# Mutations in a minibinder against a DUF4058 domain-containing protein

The target is a DUF4058 domain-containing protein from Planctomycetia.

Target sequence: MRREYGFDVPLKIGTMSVLETVGSNRMPMHDWGRVESGVYHDFHTACITQLRNALNDGLPPKDFYALGEQRAGDYVPGVLTLKTTDSTGVEYIPEGGGSEPVAIAEAPPKVSLTQEATQNANHYLGKQRQIAIRHVTGDRVVALIEIVSPENKHSQRSVDEFVHKVASAIEDGVHVMVIDLFAPGTFDPKGMHGAVWFNFFGENYEPPAGRPLTLVLYLASQQKAYVEPYAIGSSLIDMPLFLTRDHYIPVPLESTYKMAYRGVPMRWKSVIEGTHPG

Starting binder sequence: MEINVRDGRKNYYANLLLKYALDGRLIDVKRKSVRKFGDVRVFEYEAKIKDDDDDEEKTVKYLVLAREKEDGRIKLMLFRNASPEKALEKFLS

Modelled complex:
């Protein structure tokens, strides 16, 4: 057994108690549904910046670095091109045949971010910042951190686009952390993790009673997910982020949340905290 | 459950095709396996669906076969209660 400081330390799947802080002045996670999305977006930008700074302070600088990156996104159109002749839906083939397809479809190619940035579609679609952790050799992406915004949940298309982005990254061998600060909504009734879990793993997720929000790490190299359900009013925990197959760092979610929240104007802190009646 | 994470886009579009084909009748679904035949992936599902006539649930096996083409497009086919061998034969024809 080696030291817990990250040098060839075996990952412990499950609860990451060694990464939690104890006895600090912990800030409860707030109900961001109480304010307009513009206020949240300002906070989101600050959160990305603080998290990137904290990560670069903790990463081995000769090997890895973190950047806040803006991507056009891999647009997942609800655009399967169907080859069936059924204009009302897919024609169902009775049991017993089995050799004829029920449906035929074609999915569009993945468009590189560089090519996407030059298209007019980027001017009409919202872009989200994420954090990419890159290895200095070839600047290859090894991990992503995504912080969910209300725009990701406002339509079925937006949820599908987010799921596609996560699924595509995992397929490329990239670890993905998803930080969801919002309760499940109409288009993600089990939360964004629930949407990813079903659409990537084919399994249903049921949030525990009283803890409807999620922090999750998708482990591309180990084909597993670490899920931390939580509630508004609890403090965020530090989550592990894998950099290689066997090595991870703690992501200091509570402290960076606290630093970002300090910058929220008092006008809006009063609304978020419930000290100003509407 | 062990999942081949290198198939993320194929997984996504396979699930999307299944959702579309069942058009709101899907009650629950489990992915039973993912098999690899060369560059073709065979996704096997067990789906609980609502019968159109009497709202009774029934469990049906589906396969989605997927292959990424050289241009990056993904060809997909959905089969009901098919053997993987016959589905693959049709997919490649």
């Amino acid at each position: 057994m080696r030291r817990e400081y990250g040098f060839d330390v075996p990952l412990k799947i499950g609860t990451m108690s060694v990464l939690e802080t104890v006895g600090s002045n912990r800030m409860p996670m707030h109900d961001w549904g109480r304010v307009e999305s513009g206020v949240y977006h300002d906070f989101h930008t600050a959160c990305i910046t603080q998290l990137r700074n904290a990560l670069n302070d903790g990463l081995p600088p000769k090997d890895f670095y973190a950047l806040g990156e803006q991507r056009a996104g891999d647009y997942v159109p609800g655009v399967l091109t169907l080859k069936t002749t059924d204009s009302t839906g897919v024609e169902y083939i009775p049991e017993g045949g089995g050799s004829e397809p029920v449906a035929i479809a074609e999915a569009p190619p993945k468009v590189s971010l560089t090519q996407e940035a030059t298209q007019n579609a980027n001017h009409y679609l919202g872009k989200q910042r994420q954090i990419a952790i890159r290895h200095v050799t070839g600047d290859r992406v090894v991990a992503l951190i995504e912080i969910v915004s209300p725009e990701n949940k406002h339509s079925q298309r937006s949820v599908d686009e987010f799921v596609h982005k996560v699924a595509s990254a995992i397929e490329d061998g990239v670890h993905v952390m998803v930080i969801d600060l919002f309760a499940p909504g109409t288009f993600d009734p089990k939360g964004m993790h629930g949407a990813v879990w079903f659409n990537f793993f084919g399994e249903n997720y049921e949030p525990p009673a009283g803890r409807p929000l999620t922090l999750v790490l998708y482990l591309a190299s180990q084909q597993k997910a670490y899920v931390e359900p939580y509630a508004i009013g609890s403090s965020l925990i530090d989550m592990p982020l894998f950099l290689t197959r066997d090595h991870y760092i703690p992501v200091p979610l509570e402290s960076t949340y606290k630093m970002a929240y300090r910058g929220v104007p008092m006008r809006w802190k009063s609304v978020i905290e419930g000290t100003h009646p509407g | 459950m062990e999942i081949n994470v290198r198939d993320g886009r194929k997984n996504y579009y396979a699930n999307l095709l299944l959702k579309y084909a069942l058009d709101g009748r899907l009650i629950d679904v489990k992915r039973k396996s993912v098999r690899k035949f060369g560059d073709v992936r065979v996704f096997e599902y067990e789906a609980k669906i609502k019968d159109d006539d009497d709202d009774e649930e029934k469990t049906v096996k589906y396969l989605v076969l997927a292959r990424e083409k050289e241009d990056g497009r993904i060809k997909l086919m959905l089969f009901r209660n098919a053997s993987p061998e016959k589905a693959l034969e049709k997919f490649l024809s």

All structures and outcomes here come from computational prediction, and none has been measured in an experiment.

## 1. Ile3Leu and Tyr12Phe

Together, Ile3Leu and Tyr12Phe improve predicted binding over the starting design, and both are carried forward as the running best. In the binder's N-terminal loop, Ile3 lies against target Phe201 and hydrogen-bonds through its backbone to Gln223. Leu3 loses that bond but touches both residues and also reaches Phe200.

In the first helix, Phe12 keeps the tyrosine's packing against target Asp160, Val163 and His164. The hydrogen bond to the Asp160 backbone disappears, and its own backbone now bonds to Asn199. Better nonpolar packing may contribute, but the two mutations cannot be credited separately.

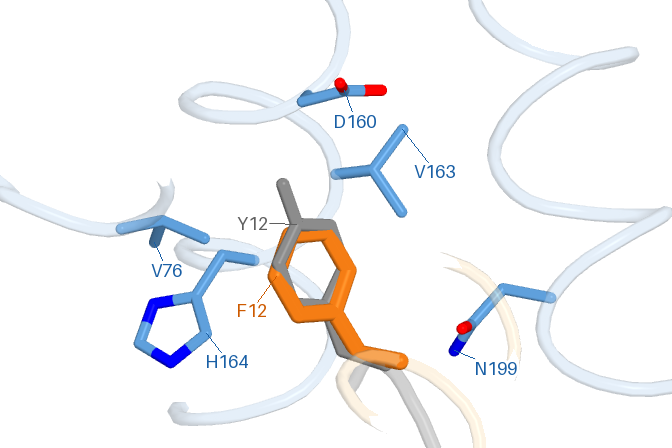
Tyr12Phe beside target Asp160, Val163, His164 and Asn199, with the old side chain gray, the new one orange and target residues blue. Here and below, any dashes link polar atoms that lie close in one sampled model; the discussion ignores those that don't recur across predictions.

## 2. Leu16Arg

Leu16Arg is expected to hurt, and it is dropped. Leu16, in the binder's first helix, rests against target Leu80. Arginine retains that contact and adds a salt bridge with Asp160 and a hydrogen bond to the Pro77 backbone. However, the pose shifts, and binder Met1 and Leu3 lose contacts with the target's Phe200–Glu203 stretch. The new polar bonds may not repay the cost of fitting a long, charged side chain into a partly hydrophobic site.

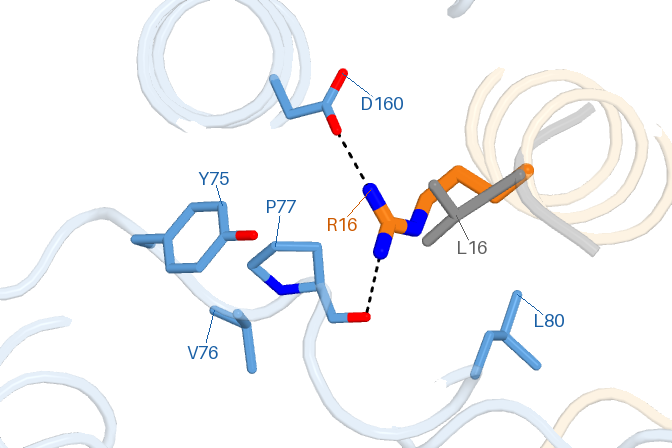
Leu16Arg with target Pro77, Leu80 and Asp160.

## 3. Asp71Tyr

With Asp71Tyr, predicted binding is essentially unchanged, so the running best stands. Asp71 sits in a binder loop and only grazes target Pro109. Tyr71 forms a backbone-to-backbone hydrogen bond with Lys110, but its ring finds no steady partner, which suggests that the side chain here matters little.

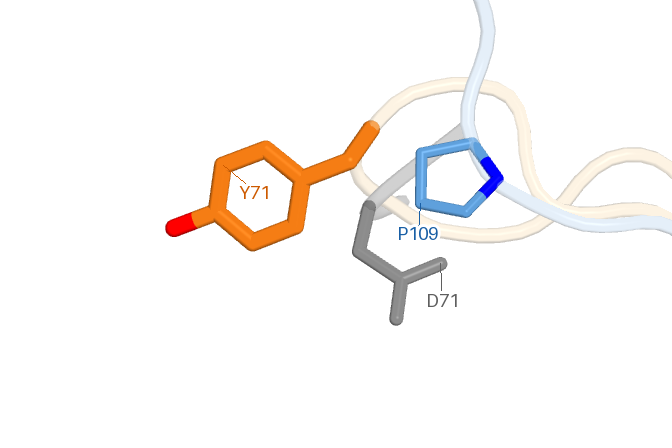
Asp71Tyr near target Pro109.

## 4. Leu76Pro

Leu76Pro sharply reduces predicted binding and is discarded. Leu76 belongs to the binder's fourth strand, which pairs with a target strand, and it both contacts Ala105 and hydrogen-bonds with its backbone. The proline variant cannot be placed reliably on the target. Proline lacks an amide hydrogen and fits poorly within a β-strand, so it probably disrupts the pairing.

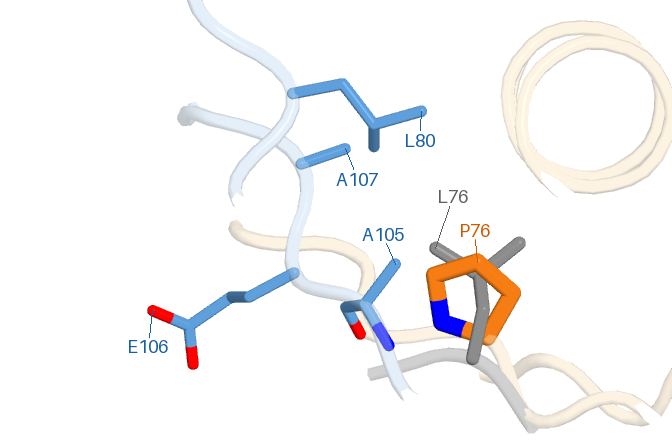
Leu76Pro, laid onto the earlier design's pose, with target Leu80, Ala105, Glu106 and Ala107.

## 5. Glu2Tyr

Glu2Tyr makes no appreciable difference to predicted binding and is not kept. In the binder's N-terminal loop, Glu2 has only a glancing contact with target Gln223. Tyrosine brushes Phe201, Gln222 and Gln223 without settling against any of them, so the aromatic ring appears to offer little here.

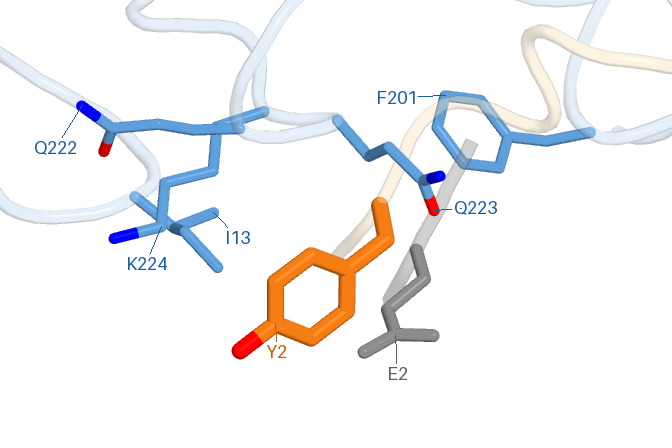
Glu2Tyr near target Phe201, Gln222 and Gln223.

## 6. Arg6Ser and Arg73Glu

The pair Arg6Ser and Arg73Glu is expected to hurt, and neither is retained. Position 6, in the binder's first helix, hardly reaches target Glu171 with either side chain. Arg73, in the fourth strand, lies against target Glu106, Pro108 and Pro109, whereas Glu73 makes only marginal contacts. Binder Arg9 also loses its hold on Pro108 and Lys110, though it gains a salt bridge with Glu171. Repulsion between Glu73 and target Glu106 is a plausible cause, but a cost from Arg6Ser cannot be excluded.

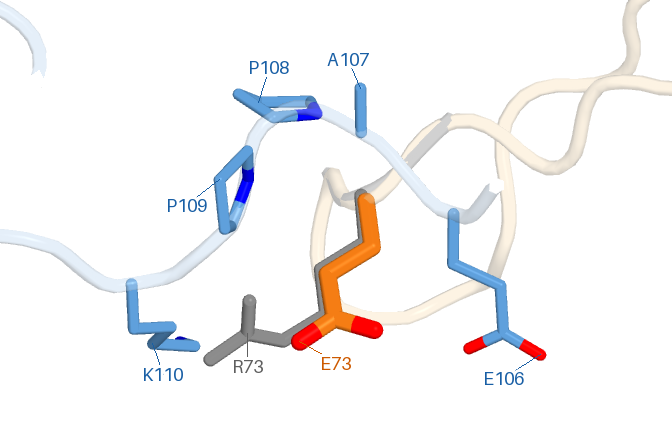
Arg73Glu with target Glu106, Pro108, Pro109 and Lys110.

## 7. Leu78Tyr

Predicted binding falls with Leu78Tyr, leaving the running best in place. At this position in the binder's fourth strand, both residues pack against target Val102 and Ala103 and hydrogen-bond with their backbones. These contacts do not explain the loss, although a compact, nonpolar side chain may suit the small aliphatic partners better.

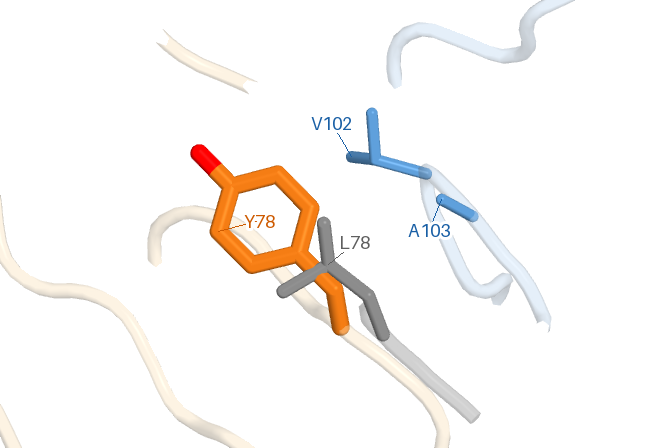
Leu78Tyr with target Val102 and Ala103.

## 8. Phe79Asp

Phe79Asp reduces predicted binding and is set aside. Phe79, also in the binder's fourth strand, covers target Ser99, Glu100 and Pro101, while the short aspartate scarcely reaches this loop. The salt bridge between binder Lys90 and target Glu100 is lost too. The likely costs are the removal of an aromatic ring from Pro101 and the arrival of a negative charge near Glu100.

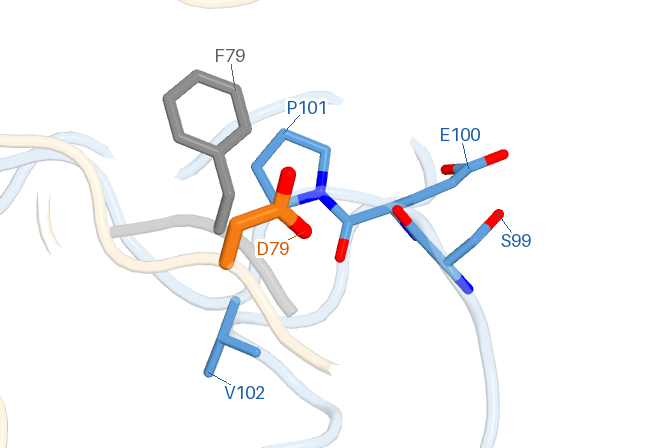
Phe79Asp with target Ser99, Glu100, Pro101 and Val102.

## 9. Leu16Asp

Leu16Asp is expected to hurt severely, and the running best stays. With leucine, the binder's first helix contacts target Leu80 at this position; with aspartate, no dependable binding pose emerges. As with arginine, a charge seems unwelcome here. Aspartate may fare worse because it offers little nonpolar surface, favors helices less and could repel target Asp160.

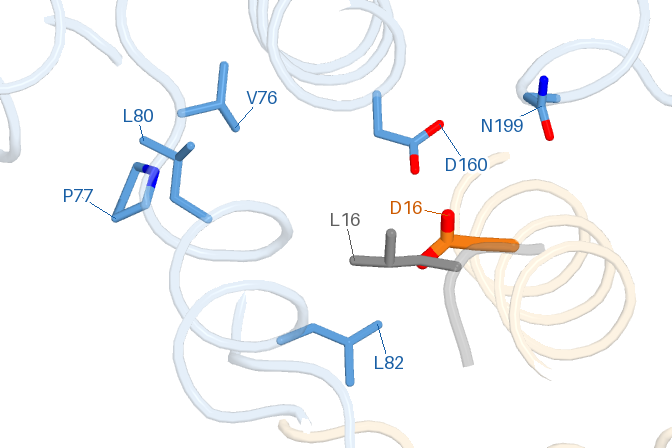
Leu16Asp with target Leu80, Leu82 and Asp160.

## 10. Glu2Arg

Glu2Arg is expected to help, and this design becomes the running best. The glutamate's faint contact with target Gln223 is gone, and Arg2 has no consistent partner, so its own contacts do not explain the gain. Elsewhere, binder Asn11 and Asn15 gain hydrogen bonds to the target Phe198 backbone, while Met1 and Leu3 lose some packing. Removing the negative charge seems insufficient, since tyrosine made no difference. A positive charge may instead be favored near target Glu203.

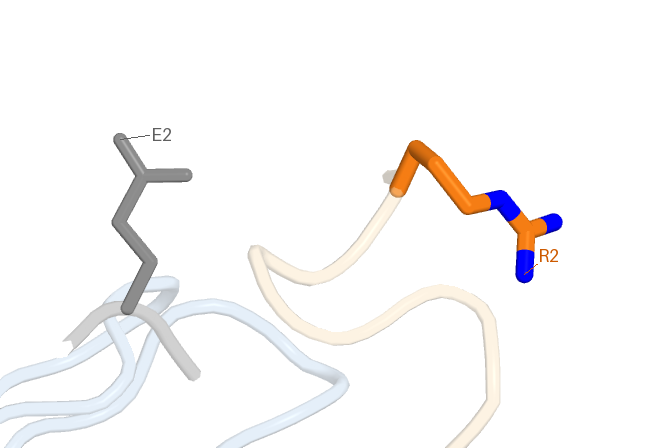
Glu2Arg, with the old binder laid onto the new pose and no target residue close enough to be drawn.

## 11. Asn15Leu and Arg31Phe

Asn15Leu with Arg31Phe improves predicted binding, and both join the running best. In the binder's first helix, Asn15 hydrogen-bonds to target Asn199 and the Phe198 backbone. Leu15 gives up these bonds but still packs against both residues. In the first strand, Arg31 contacts target Gly202, and Phe31 adds Phe198. Surrounding the Phe198 ring with nonpolar side chains plausibly outweighs the lost bonds, although the share of each mutation is unknown.

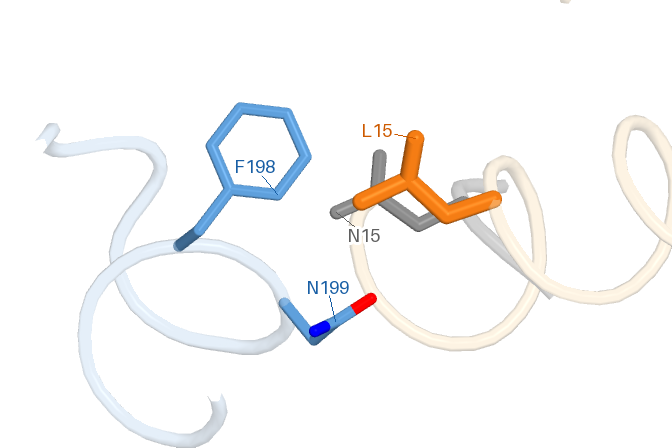
Asn15Leu with target Phe198 and Asn199.

## 12. Phe12Val and Arg73Tyr

Combining Phe12Val and Arg73Tyr lowers predicted binding, so neither is carried forward. In the binder's first helix, Val12 touches target Asn199 and Phe200 but loses the phenylalanine's contacts with Asp160, Val163 and His164. In the fourth strand, Tyr73 preserves packing against target Glu106, Pro108 and Pro109 but cannot form the arginine's salt bridge with Glu106. Either the missing ring or the missing charge could be responsible.

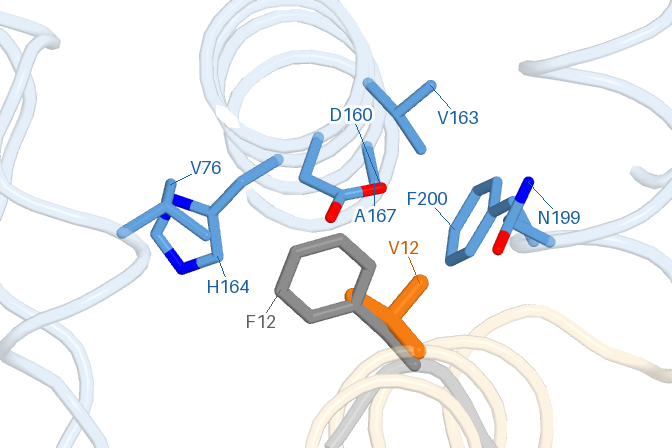
Phe12Val with target Asp160, Val163, His164, Asn199 and Phe200.

## 13. Asn11His

Predicted binding improves with Asn11His, which enters the running best. In the binder's first helix, Asn11 hydrogen-bonds to the backbones of target Phe198 and Asn199. His11 keeps the bond to Phe198 and lies against Asn199, Phe200 and Gly202. The imidazole probably suits this helix end because it can both donate a hydrogen bond and cover a broader surface. Binder Arg2 also now engages target Trp197 and Gln223, which may contribute, while Phe12 loses its contact with Asp160 and its backbone bond to Asn199.

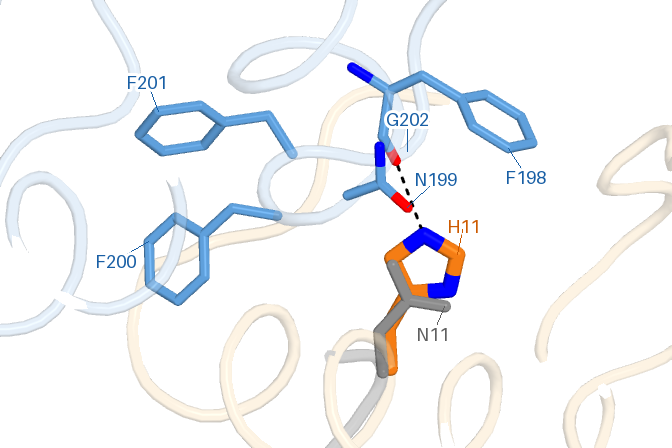
Asn11His with target Phe198, Asn199, Phe200 and Gly202.

## 14. Leu3Phe and Arg73Met

Leu3Phe and Arg73Met together are expected to hurt, and both are dropped. In the binder's N-terminal loop, Leu3 packs against target Phe201 and bonds to its backbone. Phe3 spreads further, over Ile170, Trp197, Phe201 and Gln223–Ala225, with its backbone bond moving to Gln223. Meanwhile, binder Arg2 loses its Trp197 contact and a salt bridge with Glu203.

In the fourth strand, Met73 lies along target Glu106–Pro109 but forfeits the Glu106 salt bridge. The lost charge pairs may outweigh the wider packing, though neither mutation is isolated.

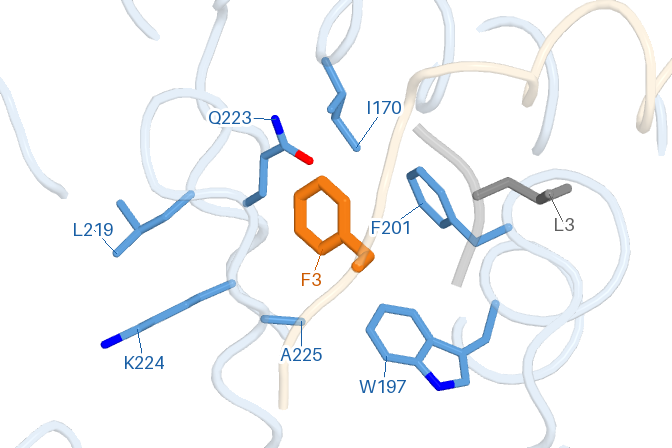
Leu3Phe, with the old binder laid onto the new pose, beside target Ile170, Trp197, Phe201 and Gln223.

## 15. Leu78Gln

Leu78Gln reduces predicted binding and is not kept. In the binder's fourth strand, glutamine preserves the leucine's backbone bonds and packing with target Val102 and Ala103, so local contacts again leave the result unexplained. Farther away, binder Arg2 loses interactions with target Trp197, Glu203 and Gln223. Taken with the tyrosine result, this suggests a preference for a purely aliphatic side chain.

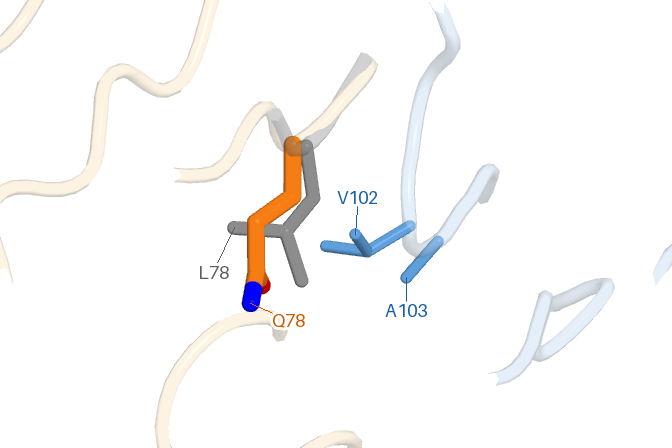
Leu78Gln with target Val102 and Ala103.

## The best design and what the target favors

Design 13 is the best overall, carrying Glu2Arg, Ile3Leu, Asn11His, Tyr12Phe, Asn15Leu and Arg31Phe. Its predicted binding is far better than that of the starting design, and its interface is modelled with confidence.

Final binder sequence: MRLNVRDGRKHFYALLLLKYALDGRLIDVKFKSVRKFGDVRVFEYEAKIKDDDDDEEKTVKYLVLAREKEDGRIKLMLFRNASPEKALEKFLS

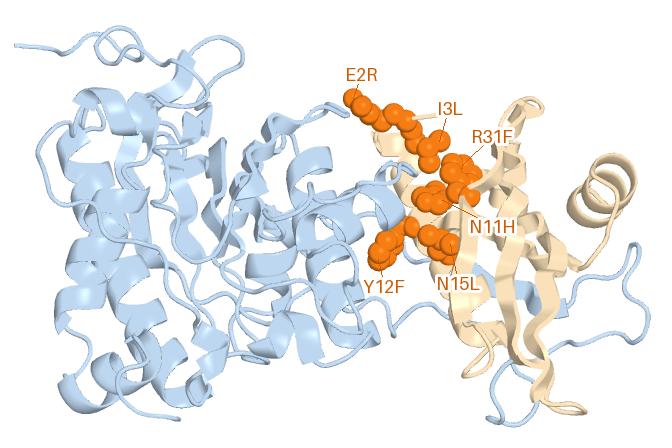
The final complex, with the target pale blue, the binder pale orange and side chains that differ from the start shown as orange spheres.

The predictions favor an unbroken binder strand whose positions 74, 76 and 78 pair with the backbone of target Val102–Ala107. Along it, they prefer leucine at 78 and an aromatic ring at 79 against target Pro101. Arginine at 73 appears to suit target Glu106, although every replacement tried was accompanied by another mutation.

The modelled gains cluster around target Trp197–Glu203. Here the predictions favor histidine at binder position 11 and arginine at 2, which pairs with Glu203 in the final model. Nonpolar side chains also fare well, with Leu3 against target Phe201, Phe12 against Val163 and His164, and Leu15 and Phe31 around Phe198, though these were introduced in pairs.

The predictions argue against proline in the paired strand, either charge in place of Leu16, tyrosine or glutamine at 78, and acidic residues facing target Glu100 or Glu106. Tyrosine at 2 or 71, on the margins of the interface, offers no expected benefit.